# Side chains at a nanobody's interface with a 2Fe-2S ferredoxin

The target was a 2Fe-2S ferredoxin from Cellvibrionales: MNRDNLLSLRSDARKIHSYRQHLLICTAGKCAPAEQTSDAWEYLKRRIRELELLDVDGGVYRSKVECLRICRQGPIMVSYPDGTWYHSCTPEVIERILQEHVLGGKVVAEYAFASNPMPQDSEA

The starting nanobody, numbered sequentially along its chain, was: QLQLVESGGGLVQAGGSLRLSCTASGSATRMGWFRQGPGKEREFVAVIRLKDGQTYYVDSVKGRFTISRDNAKNTLYLQMNSLKSEDTAVYYCAANVITGTLYIYWGKGTRVTVSS

This is the structural model for those sequences.
């Protein structure tokens, strides 16, 4: 009956107003073989859910993208809002990023190749 | 504002054991340990999720270090066995709190020196 409210209900259920980090991972076959990018994506999804970061206030979003235009040494992943870009994101590297960077606040420097933080308000 | 106070650092011979403690002033989602060796960047050591006790360790300490907690006392422990000179560092307690934003709180650190 109220189709116009479906976006609001979905938005609330998915916490799109209150998650705090977003991971984008390339699944295009150019940066790594498709099996490797698929494995990385499936690992990322599963671990975010298991760490209870999915659909919670202060949580972590994840999206697969067809291309991040860095078509070398994939799978490529970027974290926002801090703008850290990672190469060689196998399941083992993703686990390090989740535990050490996403939850621990310390970039995994061994696999980081670029940084471009998004501006944030420092005063309200 | 969460405060974290570490204790238990000291001088120990290689092969020896030491237990670090960290007392928190309030609730956290996860607690863990980082360390910073001489001339090095701070690095991750171990973490425990407080609700269910799930742990994660950096490879270099697996099998030698054990993280645990006593939720009634708001206290985190790191049992360090088979210590090596490479384990020499200032050890920092850390905690995650997720209340609308992911916050990381840090202690002031406790020094561990492993003599060969």
């Amino acid at each position: 009956m109220n189709r116009d409210n479906l976006l609001s209900l979905r938005s609330d259920a998915r916490k799109i107003h209150s998650y705090r980090q977003h991971l984008l991972i390339c699944t295009a076959g150019k940066c790594a073989p498709a099996e490797q990018t698929s494995d990385a994506w499936e690992y990322l999804k599963r671990r975010i859910r298991e760490l209870e970061l999915l659909d919670v206030d202060g949580g972590v979003y994840r999206s697969k993208v067809e291309c991040l235009r860095i078509c070398r040494q994939g799978p490529i992943m970027v974290s926002y809002p801090d703008g850290t870009w990672y190469h060689s994101c196998t399941p083992e590297v993703i686990e390090r990023i989740l535990q050490e960077h996403v939850l621990g606040g310390k970039v995994v420097a061994e696999y980081a190749f670029a940084s471009n933080p998004m501006p944030q308000d420092s005063e309200a | 504002q969460l405060q974290l106070v570490e204790s238990g650092g000291g001088l120990v011979q290689a092969g020896g054991s030491l237990r670090l403690s960290c007392t928190a002033s309030g609730s956290a989602t996860r607690m863990g340990w980082f360390r910073q060796g001489p001339g090095k960047e701070r690095e991750f050591v171990a973490v425990i999720r407080l609700k269910d006790g799930q742990t994660y360790y950096v490879d270099s300490v697996k099998g030698r270090f054990t993280i645990s907690r006593d939720n009634a006392k708001n206290t985190l422990y790191l049992q360090m066995n088979s210590l090596k000179s490479e384990d020499t560092a200032v050890y920092y307690c850390a905690a995650n709190v997720i209340t609308g934003t992911l916050y990381i709180y840090w202690g002031k650190g406790t020094r561990v020196t492993v003599s060969s």

All structures and outcomes here were computed, with each verdict resting on a prediction of the complex rather than an assay.

## The CDR3 loop

The first round put leucine in place of the binder's Ile98, and the modelled interaction got stronger. The starting nanobody had no reliable placement, whereas this variant settled with Leu98 grazing the target's Leu53 and Gly58. Such light contact did not explain the gain. The variant became the working design.

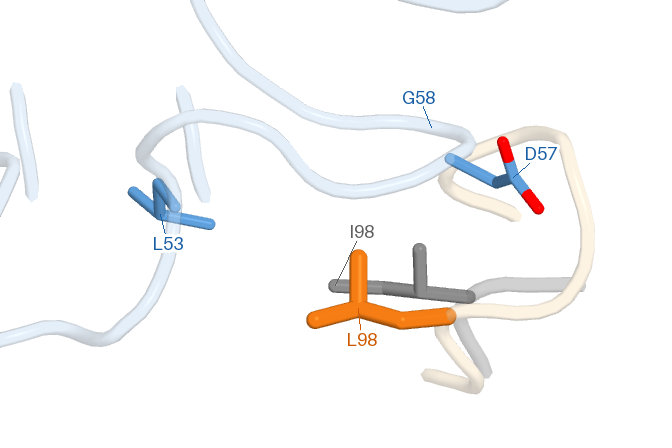
Leucine in place of Ile98 near target Leu53, Asp57 and Gly58, with the old side chain gray, the new one orange and target residues blue. Here and below, any dashes link polar atoms that lie close in one sampled model; the description keeps to bonds found in a majority of the models.

Leucine in place of Tyr103 also strengthened the predicted interaction and was carried forward. Neither side chain touched the target consistently, but the binder's Phe44 now rested against target Gly104, and its Val58 against target Glu100. The benefit was probably indirect.

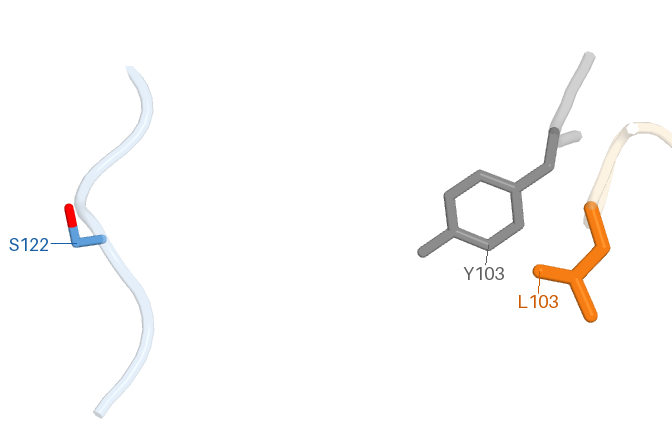
Leucine in place of Tyr103, with target Ser122.

## Tyr56 and the neighboring loops

Next came glutamine in place of Tyr56, just past CDR2, with tyrosine in place of Leu102 in CDR3. The modelled interaction became far weaker. Tyr56 had lain against the target's helical Arg96, Gln99 and Glu100, hydrogen bonding to the last, while Leu102 had met target Arg20 and Gly58. The variant could not be placed reliably, and neither mutation could be singled out.

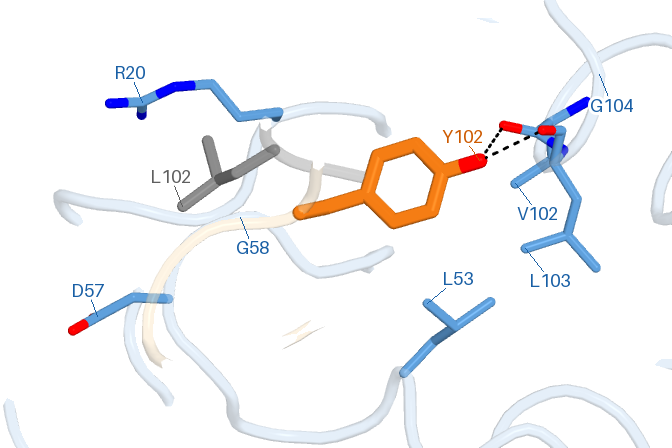
Tyrosine in place of Leu102, with target Arg20, Gly58 and nearby residues.

Lysine in place of Tyr56, alone, sharply weakened the predicted interaction and left the placement uncertain. Although lysine could in principle pair with target Glu100, its flexible chain probably could not replace a flat ring lying along the helix.

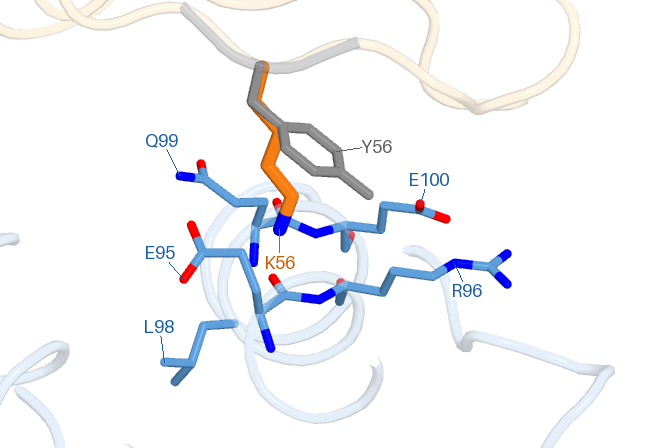
Lysine in place of Tyr56, laid onto the earlier pose beside target Arg96, Gln99 and Glu100.

With isoleucine in place of Arg30 in CDR1, the modelled interaction was much weaker, and no dependable pose emerged. Arg30 had leaned on target Leu103. A hydrophobic replacement might seem suited to that neighbor, but arginine's reach or polar tip may have mattered more.

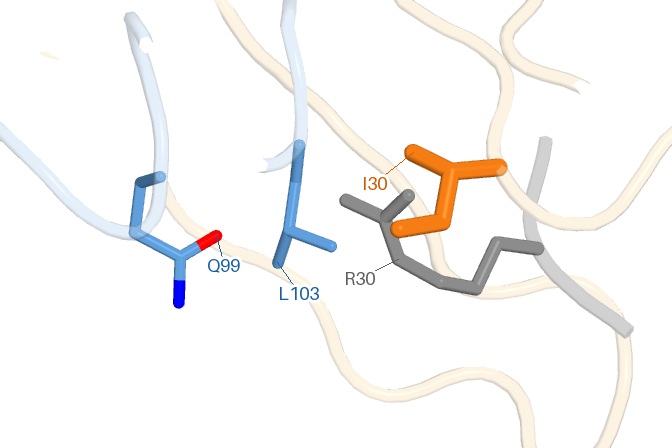
Isoleucine in place of Arg30, with target Gln99 and Leu103.

Tyrosines in place of both Lys51 in CDR2 and Thr101 in CDR3 made the predicted interaction far weaker. Lys51 had formed a salt bridge with target Glu52, while Thr101 had hydrogen bonded to the backbone of target Gly58 and touched target Val102. Lost charge or added bulk could have explained the variant's failure to settle.

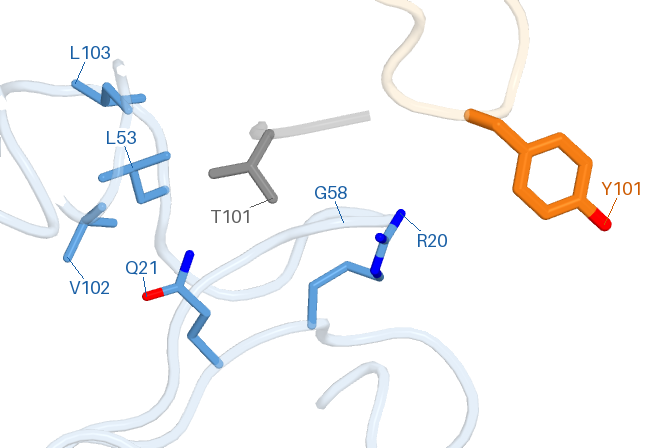
Tyrosine in place of Thr101, laid onto the earlier pose near target Arg20, Gly58 and Val102.

Proline in place of Gly100 left the modelled interaction about as strong as before. Glycine had only brushed the target, whereas proline made a backbone hydrogen bond with target Gly58. The binder's Thr101 lost its own backbone bond to that residue, and other contacts came and went, so gains and losses may have cancelled. The working design kept glycine.

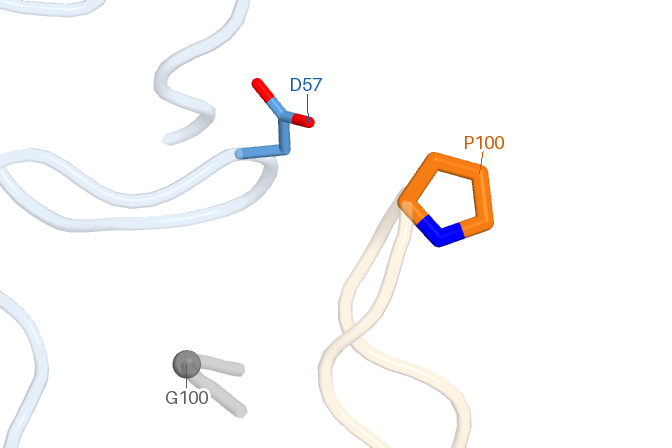
Proline in place of Gly100 near target Asp57, with the old binder laid onto the new pose.

Tyrosine in place of Arg30, together with phenylalanine in place of Arg49 in CDR2, greatly weakened the predicted interaction. Arg49 had made a salt bridge with target Glu52 and a hydrogen bond to the backbone of target Glu50, neither of which a phenyl ring could supply. No reliable pose remained, though disturbing Arg30's contact with target Leu103 could also have been responsible.

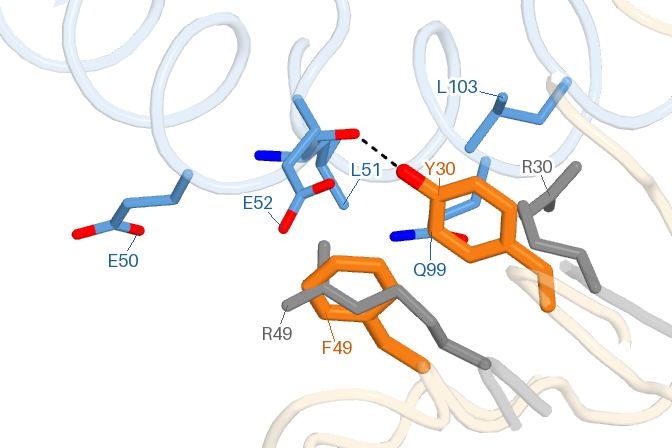
Phenylalanine in place of Arg49 and tyrosine in place of Arg30, with target Glu50, Glu52 and Leu103.

When glycine stood in place of Tyr56, the modelled interaction weakened steeply and the placement became uncertain. This removed both the ring that covered the target helix and the hydroxyl that bonded to its Glu100. Alongside the lysine result, it suggested that losing tyrosine was itself costly.

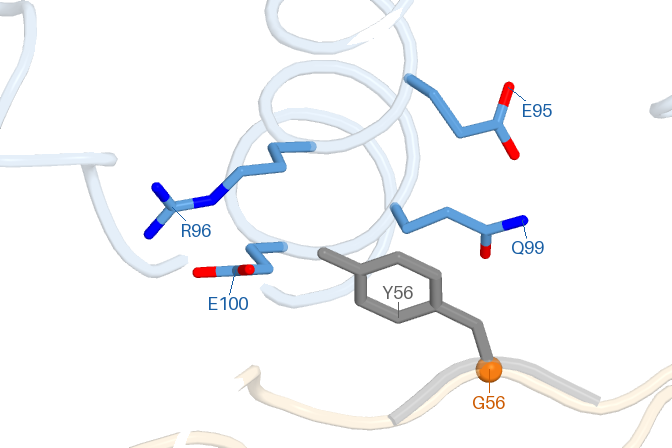
Glycine in place of Tyr56, laid onto the earlier pose beside target Glu95, Arg96, Gln99 and Glu100.

## Around the target's Glu52 and Gly58

Serine in place of Gln54 in CDR2 made little difference to predicted strength and was not kept. Glutamine had skimmed target Arg47, and serine found no lasting partner, as might be expected at the rim of an interface. The pose shifted, giving the binder's Arg30 hydrogen bonds to target Gln99 while some other contacts disappeared.

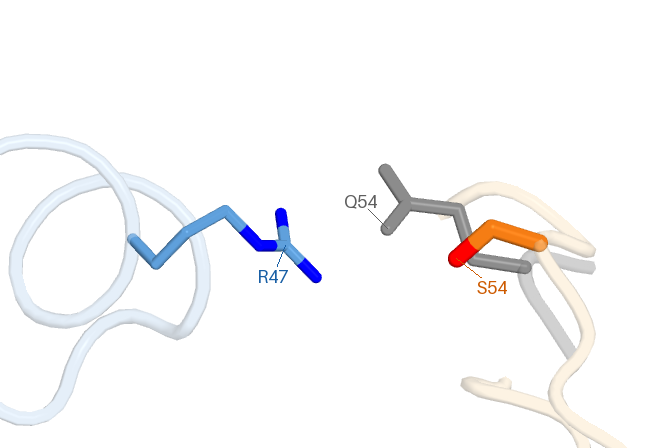
Serine in place of Gln54, with target Arg47.

Another round combined tyrosine in place of Arg30 with serine in place of Lys51. The modelled interaction was far weaker, with no settled arrangement. The original residues had met target Leu103 and Glu52, respectively. Short, neutral serine could not reproduce lysine's salt bridge, but its share of the loss was unknown.

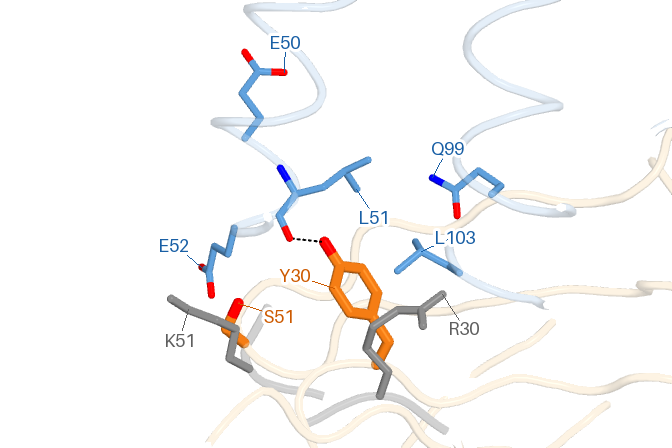
Tyrosine in place of Arg30 and serine in place of Lys51, with target Glu52, Gln99 and Leu103.

Pairing tyrosine in place of Arg30 with serine in place of Thr99 also left the predicted interaction much weaker and the pose unresolved. Thr99 had made only glancing contact with target Val56 and Asp57. Suspicion fell on losing Arg30 beside target Leu103, since every variant lacking it fared badly, although this tyrosine was never tested alone.

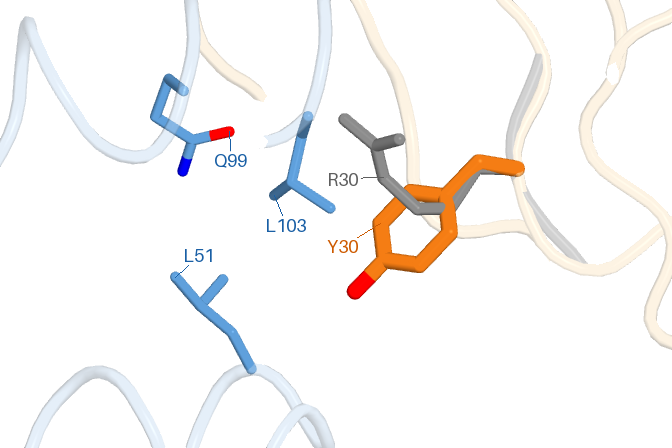
Tyrosine in place of Arg30, laid onto the earlier pose near target Leu51, Gln99 and Leu103.

Threonine in place of Arg49 and arginine in place of Tyr56 together weakened the modelled interaction severely. The nanobody adopted a different pose, in which Thr49 had no consistent partner and Arg56 just reached target Glu52. Giving up both the old salt bridge from position 49 and the ring on the helix probably removed too much support.

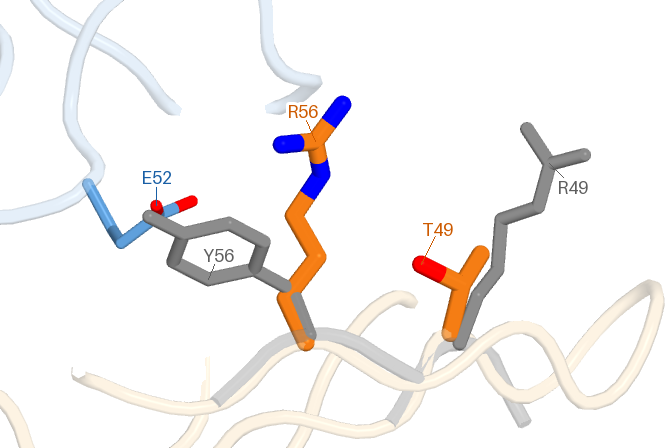
Arginine in place of Tyr56 and threonine in place of Arg49 near target Glu52, with the old binder laid onto the new pose.

With leucine in place of Thr101, predicted strength held roughly steady. Threonine's hydrogen bonds to target Gly58 gave way to faint contact with target Arg20 and Gly58. New hydrogen bonds, from the binder's Arg30 to target Gln99 and from its Asn96 to the backbone of target Leu103, may have compensated. Threonine stayed in the working design.

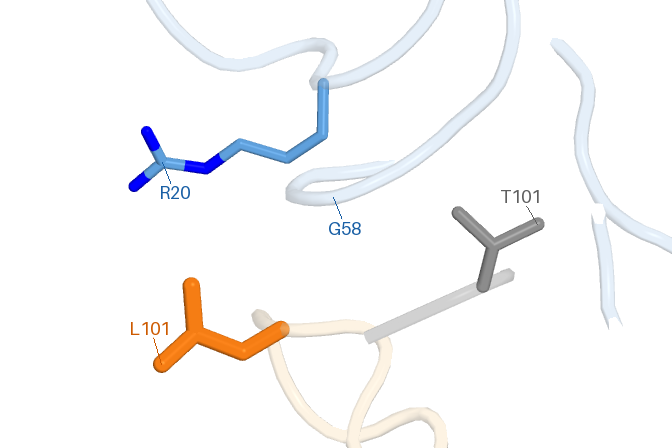
Leucine in place of Thr101 near target Arg20 and Gly58, with the old binder laid onto the new pose.

Alanine in place of Lys51 produced a far weaker modelled interaction. The salt bridge to target Glu52 vanished, alanine found no steady partner, and the pose shifted. Contacts gained elsewhere did not make up the difference, suggesting that lysine's charge mattered in this working design.

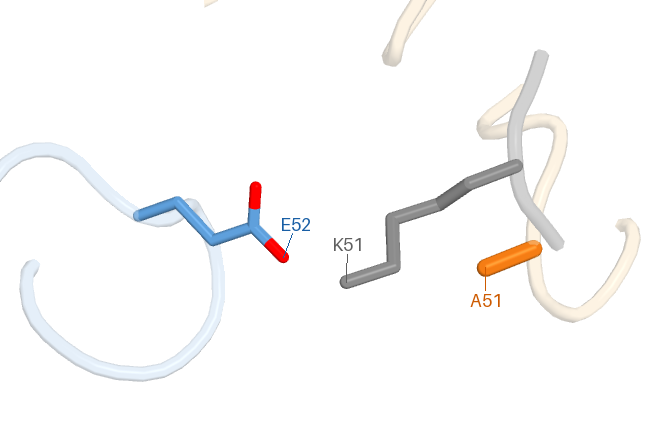
Alanine in place of Lys51, with target Glu52.

Isoleucine in place of Arg30 was then joined by phenylalanine in place of Arg49, and the predicted interaction became much weaker. The arginines had engaged target Leu103, Glu50 and Glu52, whereas the hydrophobic pair yielded no trustworthy pose. Because Ile30 alone had already caused a large loss, this said little about phenylalanine.

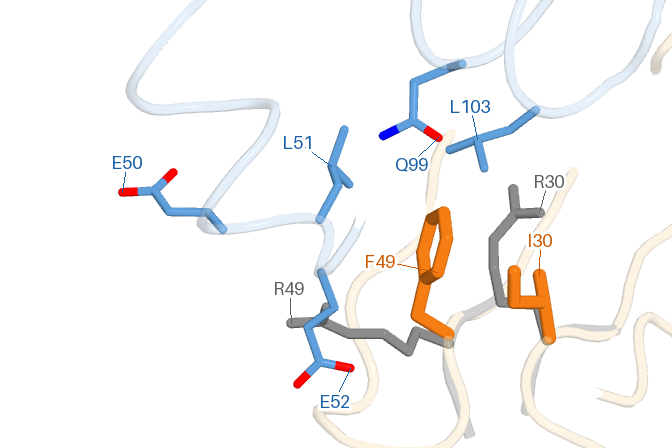
Phenylalanine in place of Arg49 and isoleucine in place of Arg30, laid onto the earlier pose near target Glu50, Glu52 and Leu103.

Histidine in place of Arg49 was combined with isoleucine in place of Leu98, the latter returning that position to its starting residue. The modelled interaction became far stronger, and both mutations entered the working design. His49 exchanged arginine's salt bridge for a hydrogen bond to target Glu52 and nestled against target Leu51 and Glu52. Leu98 had by then lacked any steady contact, whereas Ile98 pressed against target Glu52 and Val56.

In the shifted pose, the binder's Gly100 and Thr101 hydrogen bonded to target Asp57, while Lys51 lost its salt bridge. A closer fit around this loop may have outweighed the lost charge pairs. Neither mutation could take sole credit, and the first round's preference for leucine suggested that position 98 depended on its surroundings.

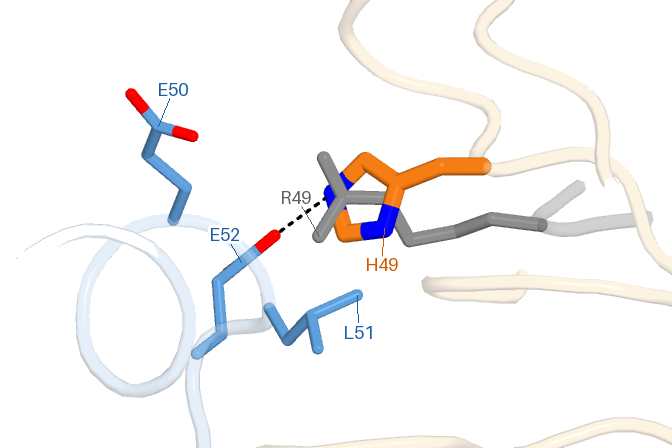
Histidine in place of Arg49, with target Glu50, Leu51 and Glu52.

## The framework facing the target helix

Isoleucine in place of Val47, with aspartate in place of Tyr56, made the predicted interaction far weaker than that of the new working design. Val47 had scarcely met target Gln99, while Tyr56 had covered target Glu95, Arg96, Gln99 and Glu100. The variant had no reliable placement, plausibly because aspartate removed the ring and brought negative charge near two glutamates, though Ile47 could have contributed.

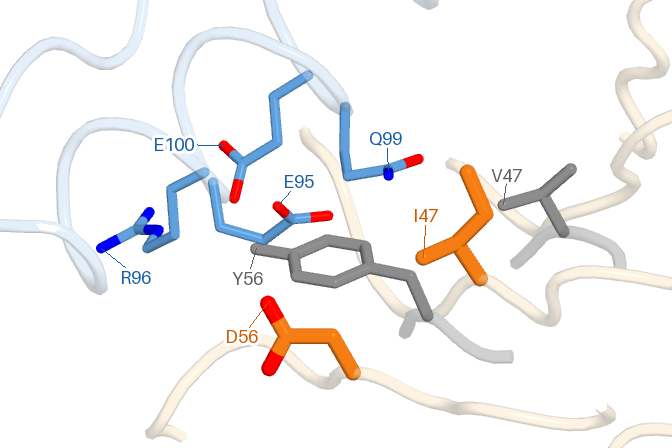
Aspartate in place of Tyr56 and isoleucine in place of Val47, with target Glu95, Arg96, Gln99 and Glu100.

## The whole interface

The best design differed from the start by histidine in place of Arg49 and leucine in place of Tyr103. Its interface was predicted with confidence, and its modelled interaction was far stronger than the starting nanobody's.

Its sequence was: QLQLVESGGGLVQAGGSLRLSCTASGSATRMGWFRQGPGKEREFVAVIHLKDGQTYYVDSVKGRFTISRDNAKNTLYLQMNSLKSEDTAVYYCAANVITGTLLIYWGKGTRVTVSS

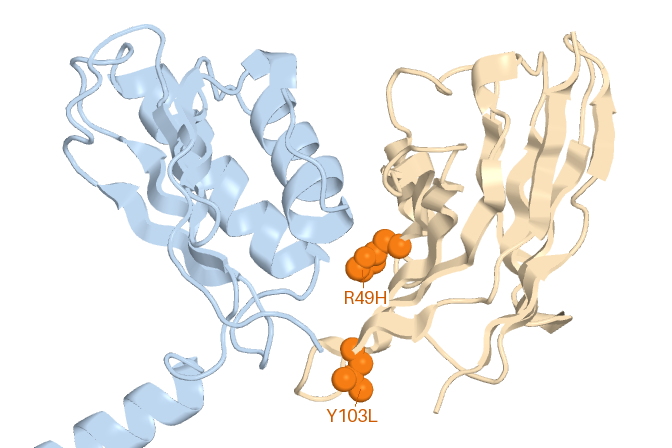
The final complex, with the target pale blue, the binder pale orange and side chains that differ from the start as orange spheres.

The predictions favored a binder that engaged both the target helix around Glu100 and the stretch from Leu51 to Gly58. The helix was best served by the ring and hydroxyl of the binder's Tyr56, flanked by hydrophobic Phe44 and Val58, with Glu43 pairing with target Lys106 nearby. The binder's long Arg30 linked the two regions, touching target Leu103 and hydrogen bonding to the backbone of target Leu51.

Around target Glu52, the favored combination was a hydrogen-bonding histidine at binder position 49 and a branched, hydrophobic isoleucine at 98, with binder residues 100 to 102 hydrogen bonding to target Asp57. Leucine was preferred to tyrosine at binder position 103, while positions 54, 100 and 101 had each tolerated a substitution in an earlier working design. The predictions argued against replacing Tyr56 with small or flexible polar residues, exchanging Arg30 for hydrophobic or aromatic ones, or removing Lys51's charge, at least while Arg49 was present.